The target is Cystatin-A from Xenopus laevis.

Target sequence: MSEWSETEPATPDIQDMIDELKPELERLSGTSFDHLHAVSYRMKHGSDAHTYLIKAHAPPNEFIHISLSLHGSHREVAPPQTGKTEDDPLEPY

Starting binder sequence: GPEEKVDEAVEELRRKPSQEEFVRAFFEEGPDSPAAKIGLFLLSRILERLRPDLSEEEIEEIAEREFRRILEEARREQQ

A model of the two together, with the target as the first chain:
């Protein structure tokens, strides 16, 4: 499938993923996050890559969008999009 | 030693909230299910943290081996 799924509520899997990525997300954004709480996500399955778009709440009032691509043995994380609101849609970037 | 760090990574994964889901998904939906693949990804990330000396290829090999071991242990407990 080469299309993005609908937006779905986050699961423990998604939360665990962003917890393990937190140091890299901080490095890429130049920001320190006390907590990141997964809110929702979209997924795209490709033949060689699996890509996730994740909305996370960074207390008190910030939301960020995370793009994670898994390709064979490689993991690529884009710089997170900061300054988002709860209602901003998850869009590829 | 080095083997102790691999064991620590496995134990850290076993404590993850997602652990029961990726085990369930593997047996009910198959090894290619999203949750099973997330489990393998998580183990790889934990290993990278605990063994920063290892190459990406070494991490992948160790993570696949240990993930299979976790799943086999879960299968035996169901019998």
């Amino acid at each position: 499938m080469s299309e993005w799924s609908e937006t779905e509520p986050a699961t423990p899997d998604i939360q665990d993923m962003i917890d393990e990525l937190k140091p890299e997300l901080e490095r890429l954004s130049g920001t320190s996050f006390d907590h990141l709480h997964a809110v929702s996500y979209r997924m795209k399955h490709g033949s060689d890559a699996h890509t996730y778009l994740i909305k996370a709440h960074a207390p008190p009032n910030e939301f960020i969008h995370i793009s994670l691509s898994l390709h064979g043995s490689h993991r690529e994380v884009a710089p997170p999009q900061t300054g988002k609101t709860e209602d901003d849609p998850l869009e590829p970037y | 030693g080095p083997e102790e760090k691999v064991d620590e990574a496995v134990e850290e994964l076993r404590r993850k909230p997602s652990q029961e889901e990726f085990v369930r998904a593997f047996f009910e939906e198959g090894p290619d299910s999203p949750a099973a693949k997330i489990g393998l990804f998580l183990l790889s990330r934990i290993l990278e943290r605990l063994r920063p000396d290892l190459s990406e290829e070494e991490i992948e090999e160790i993570a696949e081996r240990e993930f299979r071991r976790i799943l086999e242990e879960a299968r035996r407990e169901q019998q």

All structures and binding outcomes described here come from computation, and none has been measured.

The starting binder serves as the first template, the best design so far, on which each mutant is built and against which it is judged. The first mutant carries A74L, at a position in the binder's fourth helix with no steady target contact. Predicted binding deteriorates after the swap, and the template is kept. The leucine also makes no steady contact, while binder P34 shifts from target M43 to H45. These contacts do not explain the loss.

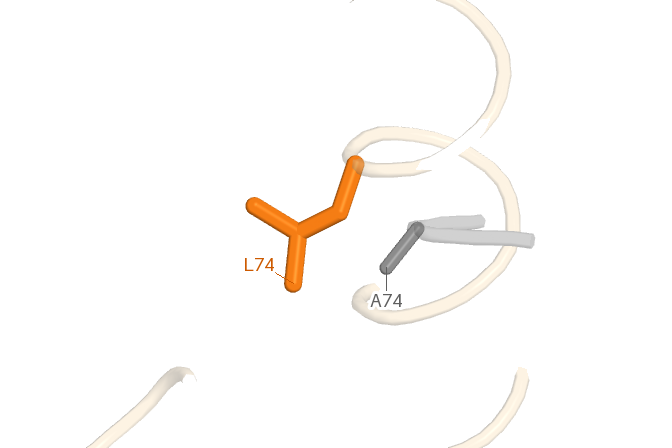
Binder swap A74L, with the old side chain in gray and the new one in orange; target residues, blue in the close-ups, are too distant to appear here. Only one of the repeated predictions is pictured each time, with dashes for its possible hydrogen bonds; the discussion ignores those that don't recur across predictions.

F41K replaces an aromatic ring in the binder's third helix that rests against target M17, L21, L70 and R75. The variant is predicted to lose much of its affinity, and the model cannot place it reliably on the target. Lysine probably covers this largely nonpolar patch poorly, and it would bring a positive charge close to target R75.

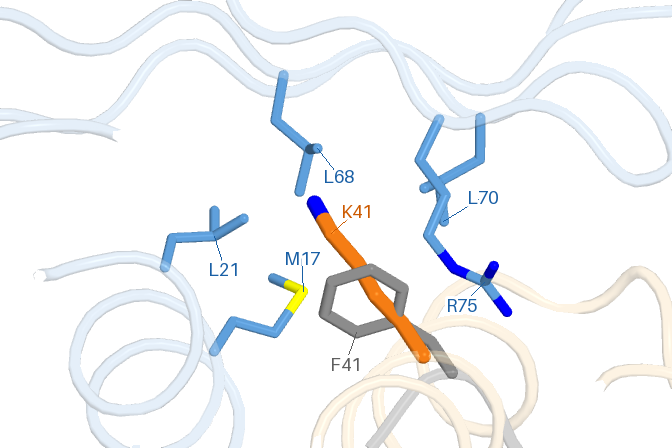
F41K, overlaid on the template's pose, with target M17, L21, L68, L70 and R75.

The next mutant combines P17F and R45Q. Binder P17, in the second helix, grazes target P12 and D16. Binder R45, in the third, lies against target E20 and R75, hydrogen-bonds to the backbone of E20 and forms a salt bridge with E24. For this binder, the pair severely hinders predicted binding, leaving no dependable pose. Glutamine cannot form a salt bridge and phenylalanine lacks proline's backbone constraint, but either swap could be responsible.

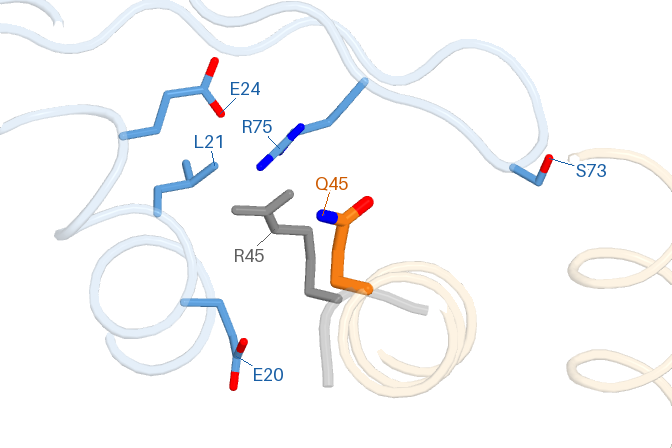
R45Q with target E20, L21, E24, S73 and R75.

I38L alters a third-helix residue that sits against target D13, M17 and Y52. Should this swap be made, recognition of the target is expected to deteriorate sharply, and the binding position becomes uncertain. Leucine is as large as isoleucine and similarly hydrophobic but branches one carbon farther from the backbone, which suggests that shape matters here.

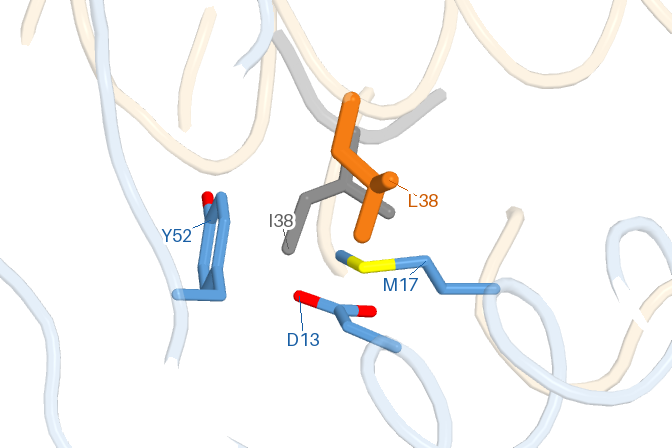
I38L with target D13, M17 and Y52.

One turn along the helix, L42R replaces a leucine that contacts target D16, M17 and E20. Modelled binding is much poorer after the swap, with no reliable arrangement of the complex. Although two of these neighbours are acidic, the leucine probably serves to cover the methionine and the carbon portions of the acids, a role that suits a long, charged side chain badly.

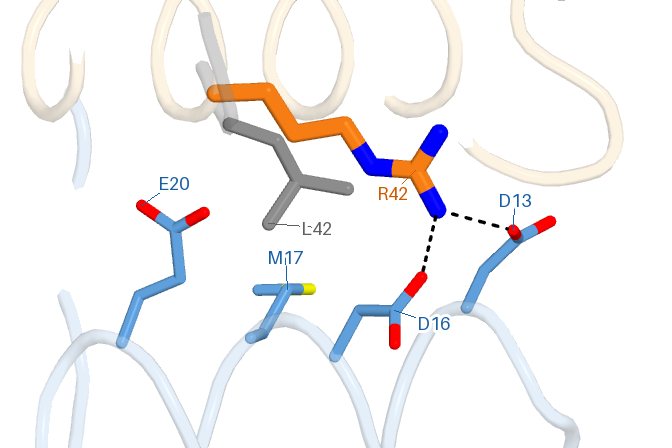
L42R with target D13, D16, M17 and E20.

F41Q and I46V are made together, changing the ring that covers target M17, L21, L70 and R75 and a third-helix isoleucine that only brushes target E20. This variant loses a great deal of predicted affinity and cannot be placed with confidence. As with lysine, removal of the ring is a plausible cause, although the valine may contribute.

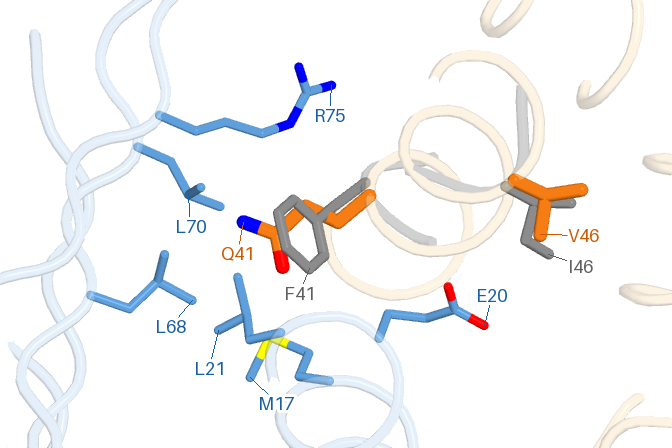
F41Q and I46V, superimposed on the template's pose, with target M17, E20, L21, L68, L70 and R75.

Another mutant pairs S33N, in a binder loop with no steady target contact, with I46F, at the position that brushes target E20. The combination is predicted to hinder binding greatly, and no trustworthy pose emerges. The ring might crowd its neighbours, or the asparagine might disturb the loop, but the sparse original contacts do not explain so large an effect.

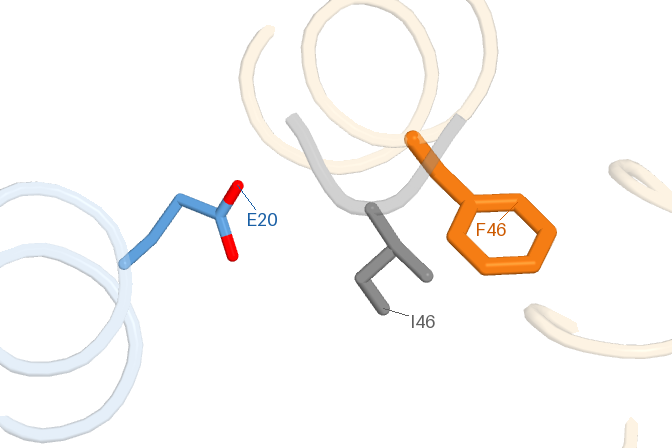
I46F with target E20.

L42D puts a short acid in place of the binder leucine lying on target D16, M17 and E20. With this swap, recognition is expected to deteriorate severely, and the model again finds no convincing complex. Aspartate removes nonpolar surface and would face two like charges. Since arginine also fares badly, the loss of the leucine's fit probably matters whatever the charge.

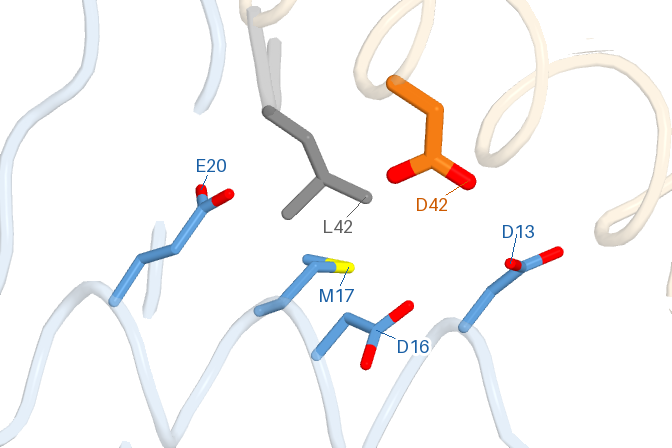
L42D with target D13, D16, M17 and E20.

I38L returns alongside E48Q. In the template, binder I38 contacts target D13, M17 and Y52, and binder E48, farther along the third helix, forms a salt bridge with target R75. Computed binding deteriorates greatly after the two swaps, although this time a pose is obtained. L38 keeps D13 and M17 but loses Y52, and Q48 has no steady partner. Binder F41 and L42 both lose target M17, and binder R45 loses its hydrogen bond to the backbone of target E20. Binder S18 gains packing on target D16, while binder E21 comes against the like-charged target D13. The hydrophobic centre appears to have loosened. Because I38L is already damaging alone, the cost of losing the salt bridge remains unknown.

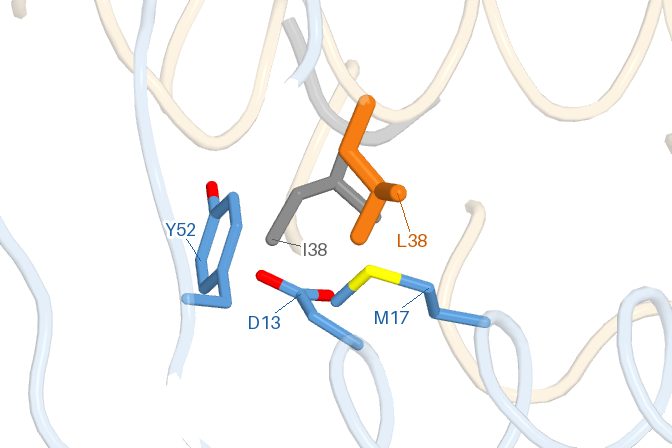
I38L with target D13, M17 and Y52.

R49L replaces a third-helix arginine that forms a salt bridge with target E20. The variant is predicted to lose much of its affinity. Leucine scarcely reaches E20, and two other links disappear: the salt bridge from binder R45 to target E24 and the hydrogen bond from binder E56 to target H74. A long, positive side chain here probably helps to secure this edge of the interface.

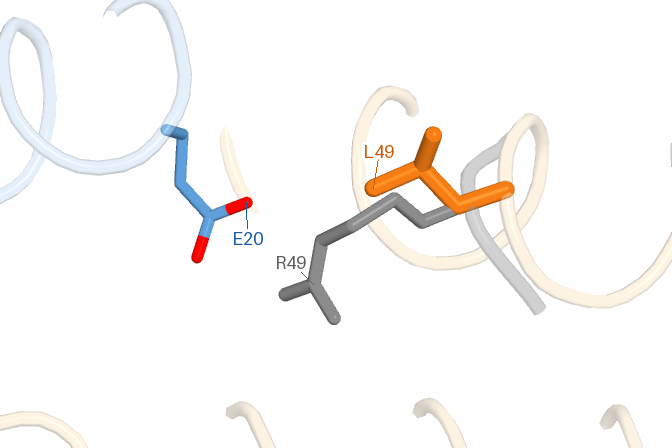
R49L with target E20.

P17Y changes only the binder proline that lightly touches target P12 and D16. For this binder, the swap strongly hinders modelled binding and leaves the pose unresolved. The proline directly precedes binder S18, which hydrogen-bonds to target D16, so its compact, rigid ring may help to position that neighbour.

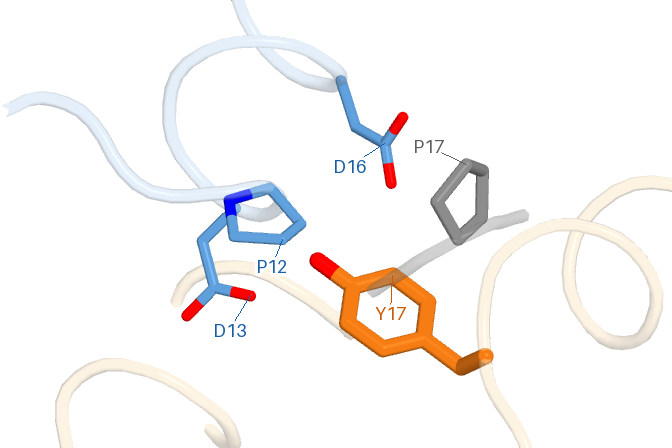
P17Y, placed on the template's pose, with target P12, D13 and D16.

P17M puts a flexible, unbranched side chain at the same spot beside target P12 and D16. Should it be made, recognition is again expected to deteriorate sharply, with no reliable placement. Aromatic bulk is therefore unlikely to be the whole problem. All three replacements of P17 are consistent with a need for proline's small size or backbone geometry.

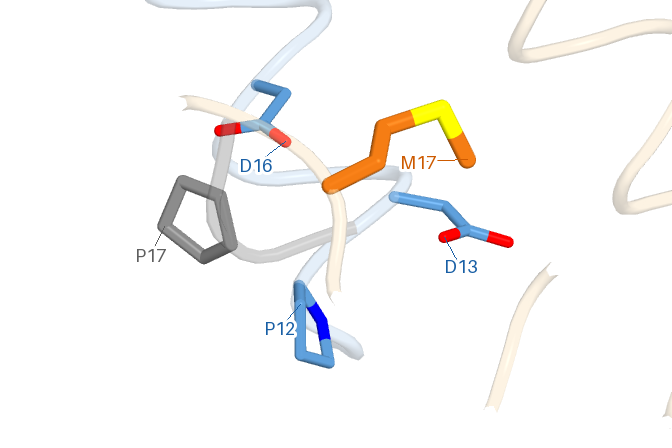
P17M, placed on the template's pose, with target P12, D13 and D16.

V10I and S44A come as a pair. Binder V10, in the first helix, has no steady target contact, and binder S44, in the third, just grazes target R75. Predicted binding improves after these swaps, and the mutant becomes the template. Neither new side chain contacts the target steadily. Binder P34 gains target H45, while binder R45 gives up its hydrogen bond to the backbone of target E20. Alanine favours helices and isoleucine could fill space within the binder, so a steadier fold is a possible reason, but neither swap can be credited separately.

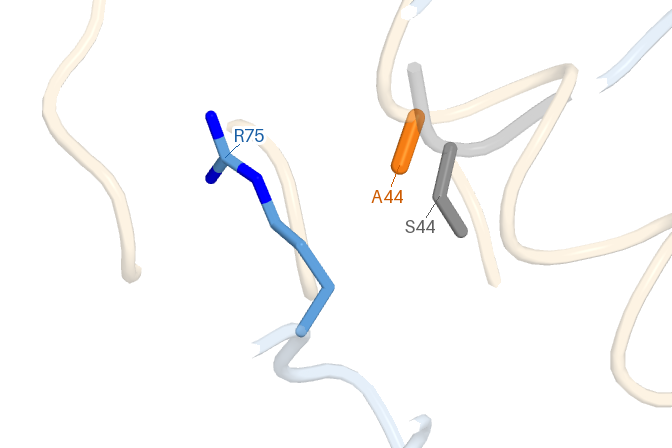
S44A with target R75.

G39Q adds a side chain in the binder's third helix, where the glycine has no steady target contact. The variant gains predicted affinity and takes over as the template. The glutamine makes no steady contact either, but binder P34 gains target H50, binder F41 gains target L68 and binder E60 gains target H74, while binder S18 loses target P12. Glycine tends to destabilise helices, so replacing it may firm up the segment that presents I38, F41 and L42.

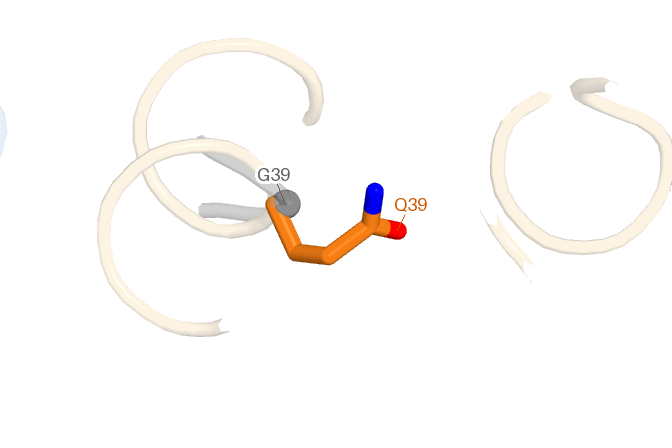
G39Q, with no target residue near enough to be shown.

A74L is now made on the template containing V10I, S44A and G39Q, where the alanine still has no steady target contact. For this binder, the swap helps predicted binding and is carried forward. The leucine remains without a steady partner, and the only change at the interface is that binder P34 loses target H50, which does not explain the gain. The same swap was unfavourable in the starting binder, so its effect may depend on the intervening changes, perhaps through packing within the fold.

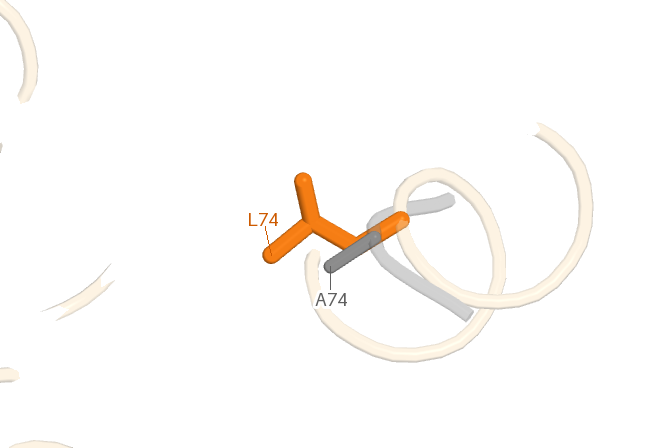
A74L on the updated template, with no target residue within drawing range.

L42I and I46T alter the binder leucine on target D16, M17 and E20 and the isoleucine at the fringe of target E20. Should both be made, recognition is expected to deteriorate, so the template stands. I42 retains only D16, while T46 still brushes E20. Branching close to the backbone may keep isoleucine from reaching as leucine does, though an effect of the threonine cannot be excluded.

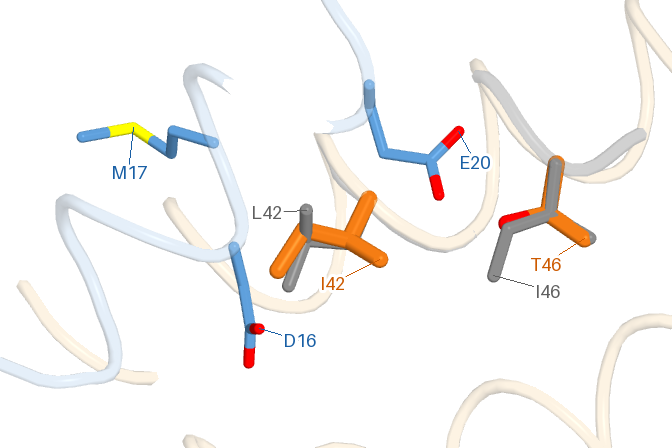
L42I and I46T with target D16, M17 and E20.

E12L is combined with L42R. Binder E12, in the first helix, lies near the like-charged target E20, and binder L42 covers target D16, M17 and E20. Computed binding deteriorates severely after the pair, and no credible pose remains. L42R had a similar effect alone in the starting binder, so it probably suffices here and could mask any benefit from removing the repulsion.

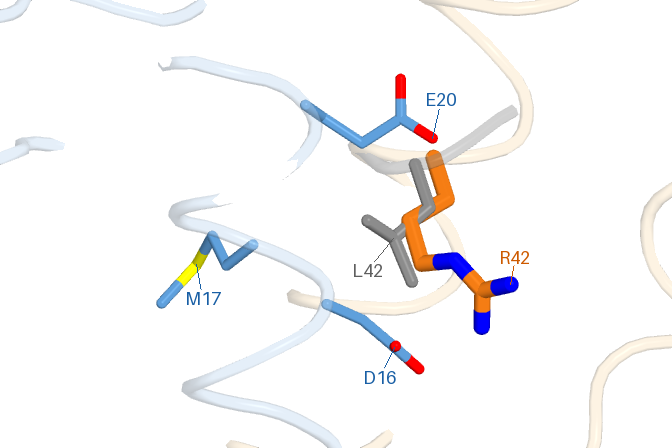
L42R with target D16, M17 and E20.

L42F offers a larger hydrophobic side chain to the same target residues, D16, M17 and E20. The variant is predicted to lose much of its affinity and is set aside. Phenylalanine keeps all three contacts, and binder F41 additionally touches target E20, so the contacts alone do not account for the loss. Taken with the other swaps at position 42, the result suggests a need for leucine's particular size and shape.

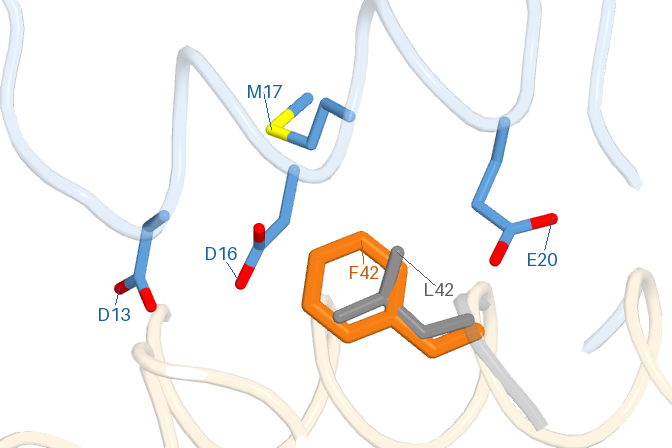
L42F with target D13, D16, M17 and E20.

The best design overall carries V10I, G39Q, S44A and A74L. Its predicted binding is far better than that of the starting binder, and its interface is modelled with confidence.

Final binder sequence: GPEEKVDEAIEELRRKPSQEEFVRAFFEEGPDSPAAKIQLFLLARILERLRPDLSEEEIEEIAEREFRRILEELRREQQ

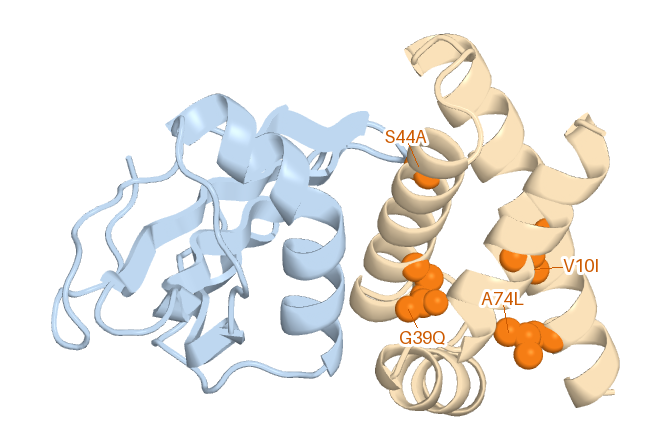
The final complex, with the target in pale blue, the binder in pale orange and the side chains that differ from the start as orange spheres.

For this target, the predictions favour a helix that lays closely fitted hydrophobic side chains around target M17. On the binder, this means isoleucine at 38 against target D13 and M17, phenylalanine at 41 against target M17, L21, L68, L70 and R75, and leucine at 42 against target D16, M17 and E20. Charged or polar replacements at 41 and 42 are best avoided, and even hydrophobic substitutes at 38 and 42 fare poorly in the models.

Around this centre, the predictions favour arginine at binder position 49, paired with target E20, and proline at 17, beside the S18 that hydrogen-bonds to target D16. The final model also pairs binder K16 with target E20 and binder E48 with target R75, rests binder R45 on both of those target residues, and hydrogen-bonds binder E56, E60 and E64 to target H74 or S73, although none of these is tested alone. Every predicted gain comes from swaps whose new side chains make no steady target contact. The favoured approach is thus to preserve the contacting residues and refine the helices that support them, judging each swap in the template that will carry it.